# Mutations in a nanobody designed against a Hymenobacter tail terminator

The target is the tail terminator from Hymenobacter.

Target sequence: MLLRHSHYIGLLRTLATTHKKIQHTEALPRFVRIVVSQDPTMRQVDMHELISKITGRPSKSRIPVGSQVLVAESLVTDYLDNGGDNRQRVRFGAFLVLVQVPSATDHDAIEQALDATEQTAEELMGAIEHALQGQVKVRITPGSLGGESIGPLGDGTWYGTRLDFQFTTPASAALTYNPDAFTA

Starting nanobody, numbered sequentially along the chain: EVQLLESGGGEVQPGGSLRLSCAASGFTVSKSELSWYRQAPGKQREWVSTISRHGLKRYAESVKGRFTISRDNAKNTLYLQMSSLRAEDTAVYYCAKHKYSWFGLAGEENVYWGQGTLVTVKP

Here is the predicted structure of the unmutated complex.
Amino acid sequence: MLLRHSHYIGLLRTLATTHKKIQHTEALPRFVRIVVSQDPTMRQVDMHELISKITGRPSKSRIPVGSQVLVAESLVTDYLDNGGDNRQRVRFGAFLVLVQVPSATDHDAIEQALDATEQTAEELMGAIEHALQGQVKVRITPGSLGGESIGPLGDGTWYGTRLDFQFTTPASAALTYNPDAFTA
Amino acid sequence: EVQLLESGGGEVQPGGSLRLSCAASGFTVSKSELSWYRQAPGKQREWVSTISRHGLKRYAESVKGRFTISRDNAKNTLYLQMSSLRAEDTAVYYCAKHKYSWFGLAGEENVYWGQGTLVTVKP
């Protein structure tokens, strides 16, 4: 069920836990969630801070070279009002799959990292779409899927793939006046 | 190579209108997150508006209701329609492409800038 932010983030956390190239656990975290502002002057994400969360404490990296990390962006939300009784909540989702290469000058390792993170990102997207097929009136917007290569990041050794997509959920019932939500 | 070329600036009386254009090359406008910024003399560059890859439009509070960001995908061009212009809107306006669609990376090294176009609103 992907009606609220927590359901979406929970799905992504589950995928990070079960995906063979990520295998997120509490002991070896490989899932990070971030809040991203649409206003760049109200910045919600510092790339240095993000990499610090992925690598753990400053003295040593806690994530082995070659291990993949899922970064889940917070949903951005808008509403589609067609002037009738079919109002929809439009959700904009995105995630990154990141990996550290052994050296910032090893172009073959960088190419392999981009390929590997692209494959993982596509597998995650397939799982998201599969999960949405089980939800009544929740649909990926046709043609909305986009992707880009990410890197270099951090100390110059982090690379990855970002996918973004759009889906809709019904909002008419939720936007109808509900007097039970209010005091008399 | 990413290139951004602003045009359409000039002098205008208060309450007037201008339309700024940003011709883009080296990337596809429809697949990018694009912004307008402005810098008044003696002030820091400030964010004005952003259009996301999916067409979501956002505006700084100071320009809401007066400015409209848009794009023409066929011409690979970003626009800013400015109306009800005020003296405080006087600035050099910059078109910006974020290096990643994920524009939470606000540092100048993560943004491609145009050269700017001057808008002067007469007192």

All structures and effects on binding described here come from computation rather than experiment.

## R53Y

The first candidate, R53Y in CDR2, is predicted to diminish binding relative to the starting design, which remains the template. Binder R53 forms a salt bridge with target D164 and a hydrogen bond to the backbone of target S144. Tyrosine cannot supply the positive charge, a plausible cause of the loss, although the mutant cannot be placed reliably on the target.

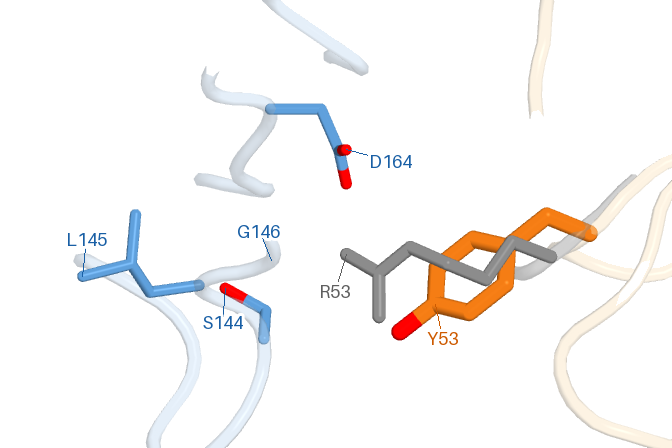
R53Y, with the old side chain in gray, the new one in orange and target S144, L145, G146 and D164 in blue. Only one of the repeated predictions is pictured each time, with dashes for its possible hydrogen bonds; the description keeps to bonds found in a majority of the models.

## E33Y/H54D/V111I

E33Y/H54D/V111I gives a large predicted loss. Of these binder positions, only H54 engages the target steadily, lying against F92, S144 and F165 and hydrogen bonding to D164. An aspartate here may repel target D164, but the candidate has no dependable pose and the mutations are not tested separately.

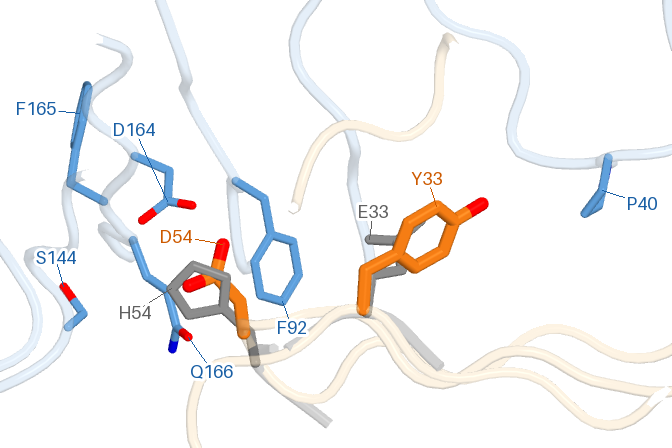
H54D and E33Y with target P40, F92, S144, D164 and F165.

## H54M

H54M is predicted to boost binding and becomes the template. Methionine gives up the hydrogen bond to target D164 but packs against that residue, keeps F92, S144 and F165, and reaches Q166. A flexible nonpolar side chain appears to suit this partly aromatic strand surface.

The pose also shifts. Binder Y37 meets target D39 and binder Y100 meets target R43 and E148, while binder W47 and W102 leave target P40 and R162, respectively.

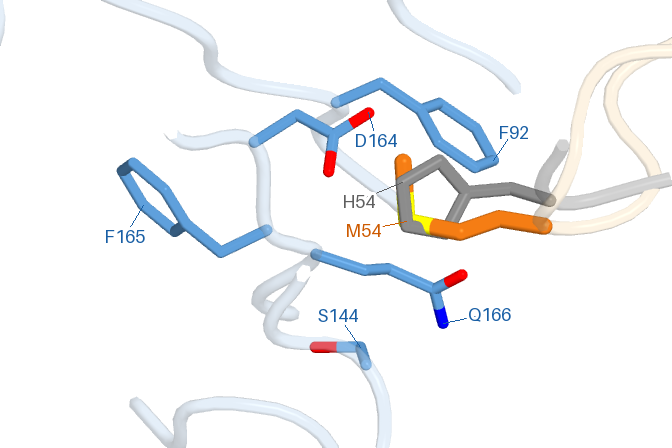
H54M with target F92, S144, D164, F165 and Q166.

## V29F/E33A/M54H

Predicted affinity falls with V29F/E33A/M54H. In the template, binder E33 rests on target P40 and forms a salt bridge with R43, and alanine does neither. The restored histidine hydrogen bonds to target D164 and the S144 backbone but loses F165 and Q166 as the pose moves. Either change could contribute, while binder position 29 makes no stable contact before or after.

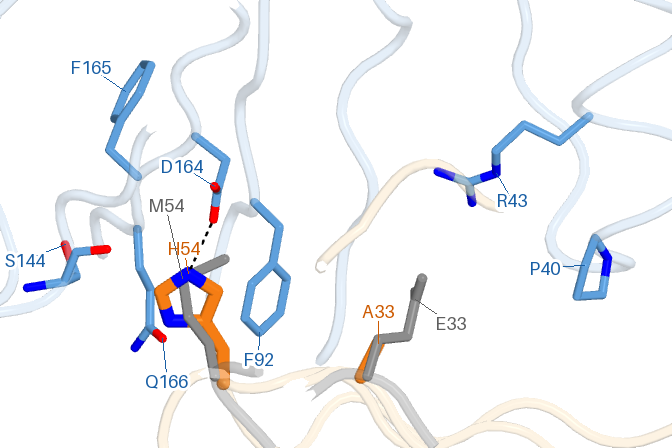
M54H and E33A with target P40, R43, F92, S144 and D164.

## W102T

The CDR3 mutation W102T is predicted to be strongly deleterious. In this template, W102 only grazes target G151 and P152, whereas threonine hydrogen bonds to target E73 and packs against R162. The binder shifts, however, separating its Y37 from target D39 and its Y100 from target R43. These losses may outweigh the new local contacts.

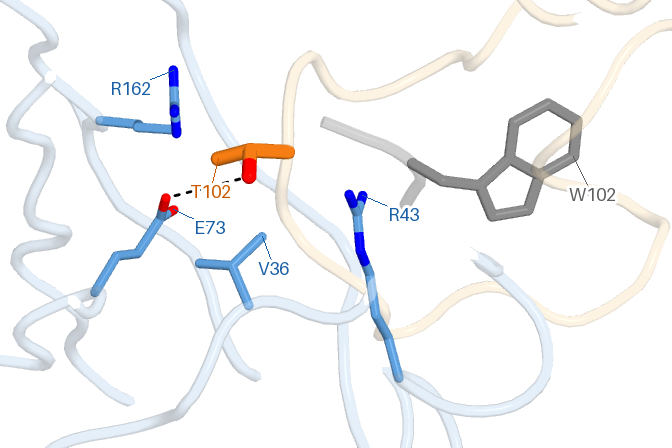
W102T, with the old binder overlaid on the new pose, near target V36, R43, E73 and R162.

## G104L

With G104L, the nanobody is less likely to bind, by the model. Glycine has marginal contact with target P152, and leucine only brushes target I34 and E73. The accompanying rearrangement breaks the salt bridge from binder E33 to target R43 and the hydrogen bond from binder Y37 to target D39, apparently for too little new packing.

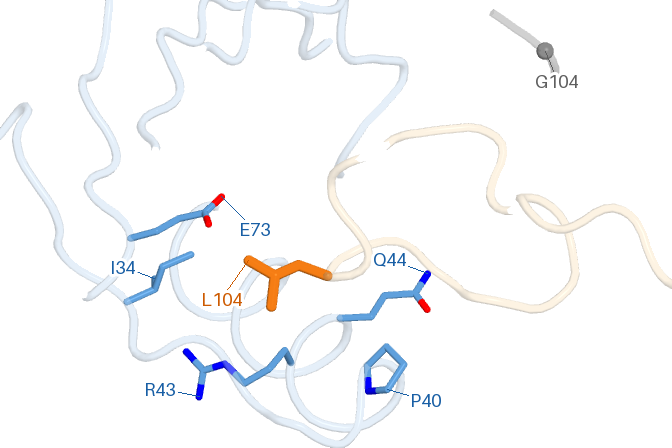
G104L, with the old binder overlaid on the new pose, near target I34, P40, R43, Q44 and E73.

## F103Y

F103Y is predicted to be neutral and is not carried forward. Phenylalanine skims target G151 and P152, while tyrosine settles against L153. That added packing may be offset elsewhere, since binder M54 loses target S144 and binder W113 loses target T41.

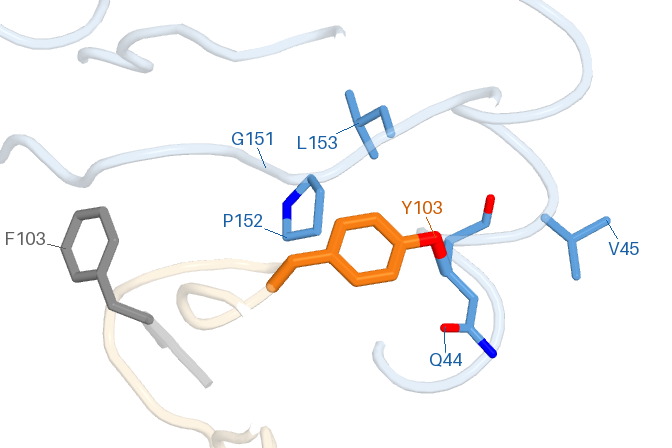
F103Y, with the old binder overlaid on the new pose, near target G151, P152 and L153.

## E33D/S35G/M54I

Predicted affinity falls sharply with E33D/S35G/M54I. No reliable pose emerges, so any explanation rests on the template. The shorter aspartate may not reach target R43, and β-branched isoleucine may fit less well than methionine around target F92 and F165. Binder S35 has only slight contact with target P40, although glycine could loosen the nanobody itself.

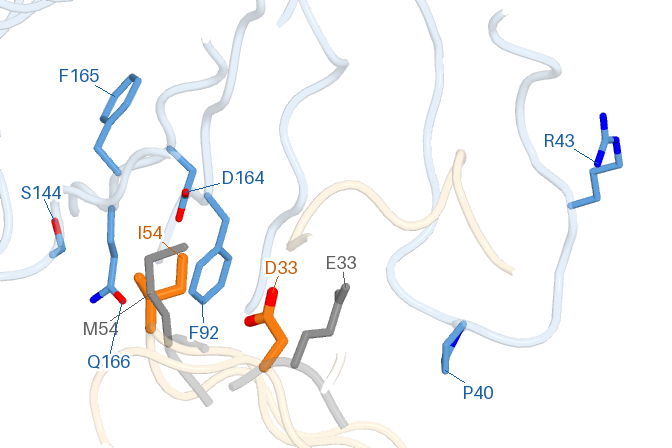
M54I and E33D with target P40, R43, F92, D164 and F165.

## M54F/W102T/G104L

M54F/W102T/G104L yields a predicted gain, and all three mutations enter the template. F54 covers the same target residues as methionine, now with an aromatic ring beside F92 and F165. Binder T102 hydrogen bonds to target E73 and lies against R162, and binder L104 packs against target I34, V36, M47 and E73.

In the shifted pose, binder Y100 hydrogen bonds to the backbone of target G151 and binder F103 meets target Q38, while the links from binder E33 and Y37 to target R43 and D39 disappear. W102T and G104L are each predicted losses alone, so their effects may depend on context. The smaller threonine might make room for leucine, but the contribution of F54 is not isolated.

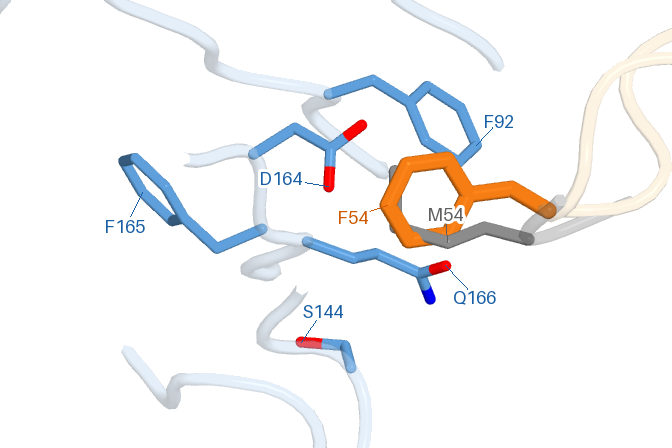
M54F with target F92, S144, D164, F165 and Q166.

## A106N

A106N is predicted to diminish binding relative to the new template. Both side chains are peripheral, with alanine grazing target P40 and asparagine grazing Q44. The backbone of binder F103 gains a hydrogen bond to target Q44, but binder L104 loses target I34 and binder W47 loses target D39, suggesting an indirect cost in packing.

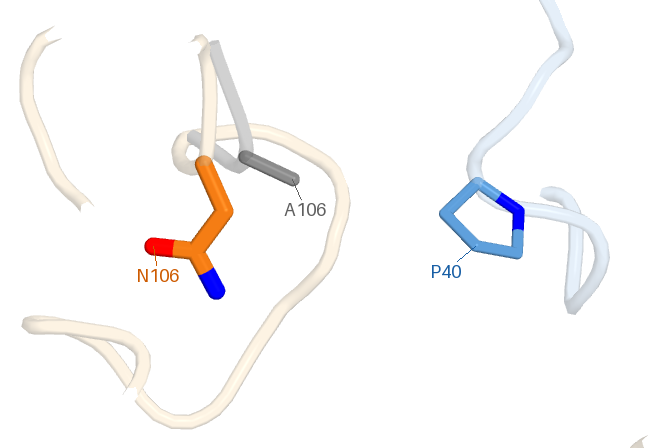
A106N beside target P40.

## L56V

L56V produces a predicted loss. Leucine lightly touches target V76, D78 and F92, whereas the shorter valine packs against F92 alone. Reduced reach may matter, but the contacts do not clearly explain the result.

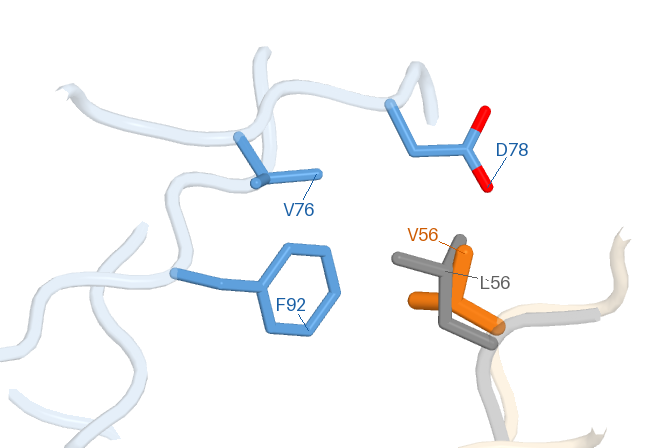
L56V with target V76, D78 and F92.

## F54D/T102W/V111I

The candidate F54D/T102W/V111I is far less likely to bind, by the model, and its placement is uncertain. Aspartate removes the ring beside target F92 and F165 and brings a negative charge near D164. Tryptophan sacrifices the threonine hydroxyl that bonds to target E73 and might crowd binder L104. Binder V111 has no persistent target contact, and the separate effects remain unresolved.

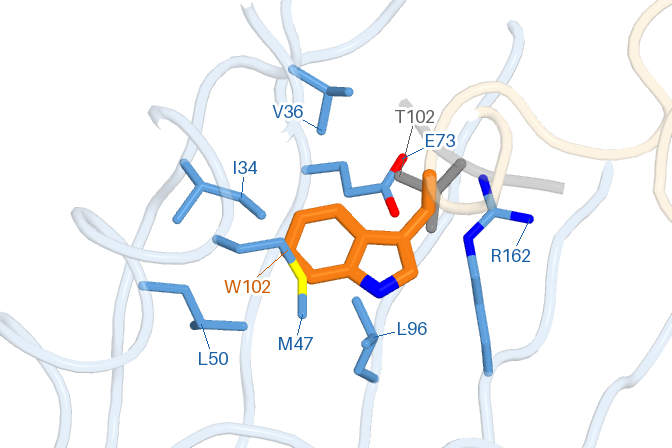
T102W with target I34, V36, M47, E73, L96 and R162.

## R58Q

R58Q is predicted to be deleterious. Arginine lies against target Q38, which the shorter glutamine scarcely reaches, and binder F103 also loses target D39 and P40. With no salt bridge involved, the length of arginine may be what helps hold this target loop against the nanobody.

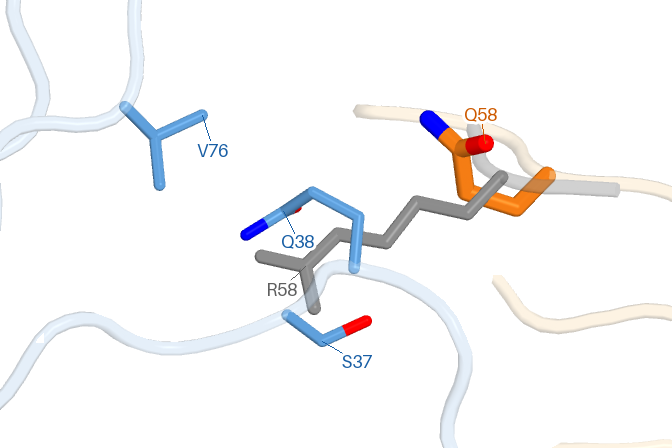
R58Q with target S37, Q38 and V76.

## T102E

T102E causes a large predicted loss. It replaces the hydrogen bond partner of target E73 with a longer, negatively charged side chain. Repulsion from E73 is a reasonable inference despite the nearby target R162, though there is no trustworthy pose to confirm it.

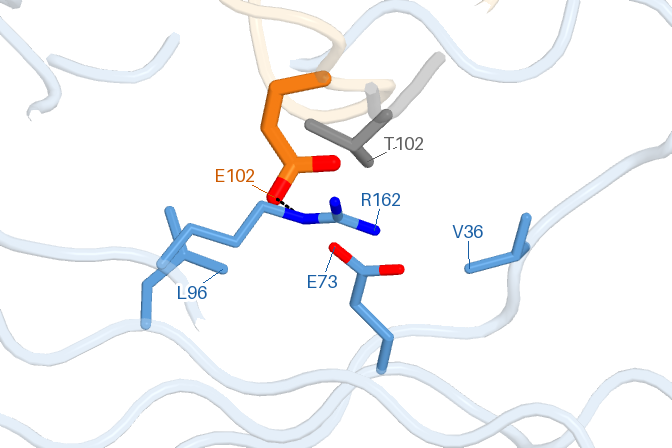
T102E with target V36, E73, L96 and R162.

## E33L

Predicted affinity rises with the CDR1 mutation E33L, which joins the template. In the current pose, E33 no longer pairs with target R43, and neither it nor leucine contacts the target consistently. Elsewhere, binder F103 loses target D39. The contacts do not account for the gain.

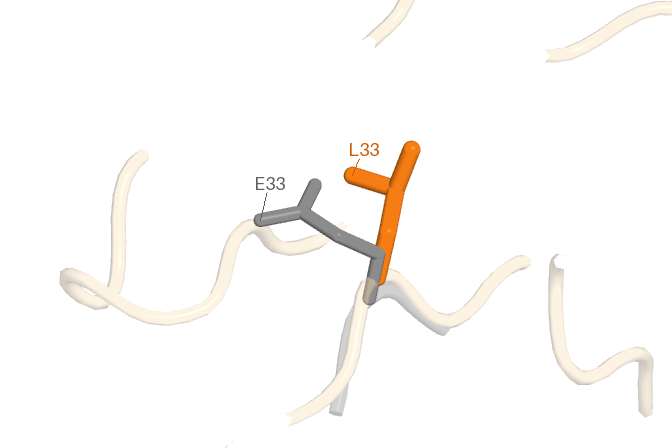
E33L, with no target residue close enough to be drawn.

## F54L

F54L leaves predicted binding essentially unchanged, and the template keeps F54. Leucine retains target F92, S144 and F165 while giving up D164 and Q166. This suggests that nonpolar packing on the retained patch matters more than aromaticity.

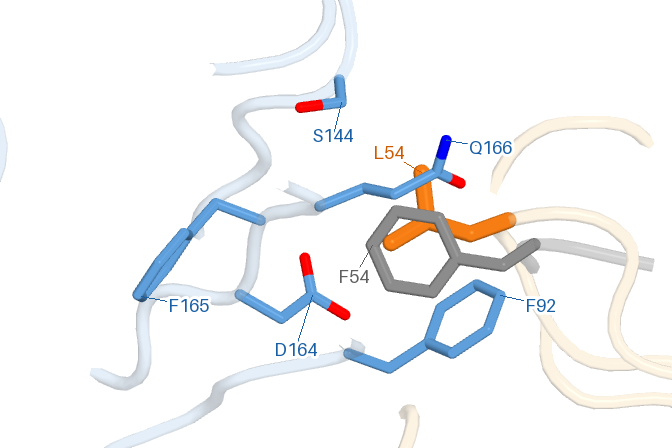
F54L with target F92, S144, D164, F165 and Q166.

## R53Y/Y100F/F103P

R53Y/Y100F/F103P is predicted to diminish binding greatly. Y53 touches target D164 but lacks arginine's salt bridge and its hydrogen bond to target S144. F100 keeps target I150 but loses E148 and the hydrogen bond to G151, consistent with removal of the hydroxyl. P103 trades target P40 for V36 and a backbone hydrogen bond to Q44.

Binder F54 also withdraws from target D164, F165 and Q166. The result agrees with the predicted loss for R53Y alone, but its size cannot be assigned to any one mutation.

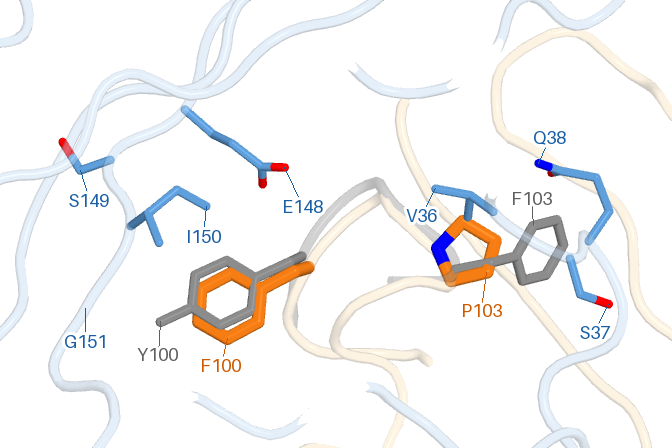
Y100F and F103P with target V36, Q38, E148, I150 and G151.

## L56I

L56I is predicted to be neutral, so the template retains L56. Leucine here packs against target D78 and F92. Isoleucine keeps only F92, while binder F103 gains target S37. A nonpolar side chain of the same size thus appears to be tolerated.

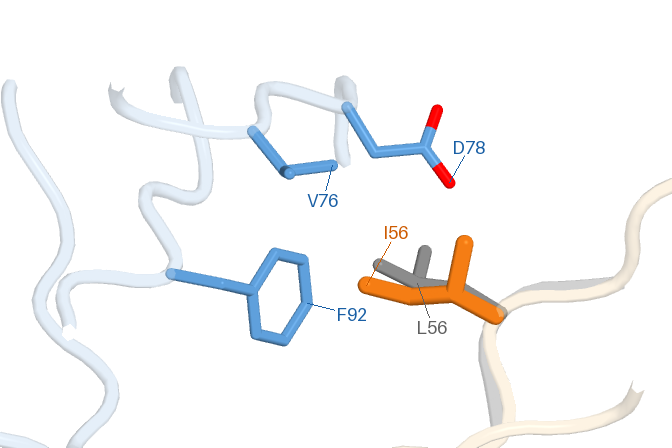
L56I with target V76, D78 and F92.

## E33L/H54F/W102T/G104L

The best design overall carries E33L/H54F/W102T/G104L. It shows a large predicted gain over the starting nanobody, with moderate confidence in the modelled interface.

Final sequence: EVQLLESGGGEVQPGGSLRLSCAASGFTVSKSLLSWYRQAPGKQREWVSTISRFGLKRYAESVKGRFTISRDNAKNTLYLQMSSLRAEDTAVYYCAKHKYSTFLLAGEENVYWGQGTLVTVKP

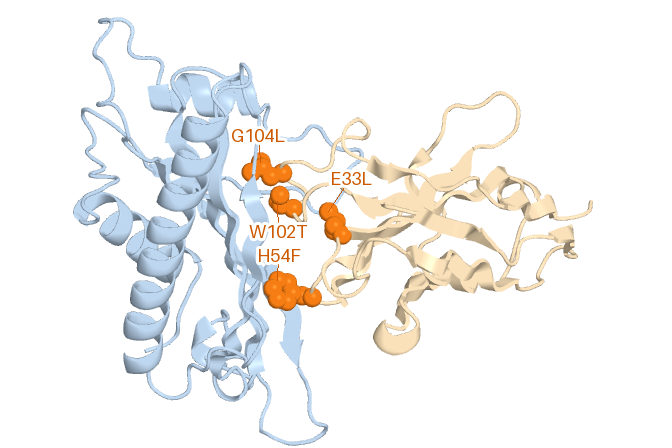
The final complex, with the target in pale blue, the binder in pale orange and side chains that differ from the start as orange spheres.

## What the predictions favor

In CDR2, the predictions favor arginine at binder position 53, paired with target D164 and the S144 backbone. Position 54 suits a sizeable nonpolar side chain, such as phenylalanine or leucine, against target F92 and F165. Leucine or isoleucine at 56 adds packing on target F92, and arginine at 58 reaches target Q38.

In CDR3, the favored arrangement combines a small hydrogen bonding residue, T102, beside target E73 with a nonpolar L104 on target V36 and M47. This pair appears in a predicted gain only when introduced together with F54. Around it, binder Y100 and S101 engage the target stretch from E148 to G151, binder F103 lies on target Q38 and P40, and binder L105 covers target M47, I150 and L153. Framework W47 rests on target P40 and T41. Leucine is also preferred to glutamate at binder position 33 in this pose, for no evident structural reason.

The predictions disfavor tyrosine at binder position 53, shorter side chains at 56 and 58, asparagine at 106 and glutamate at 102. Aspartate at 54 probably also belongs among the residues to avoid, given its proximity to target D164, although it is tested only alongside other mutations.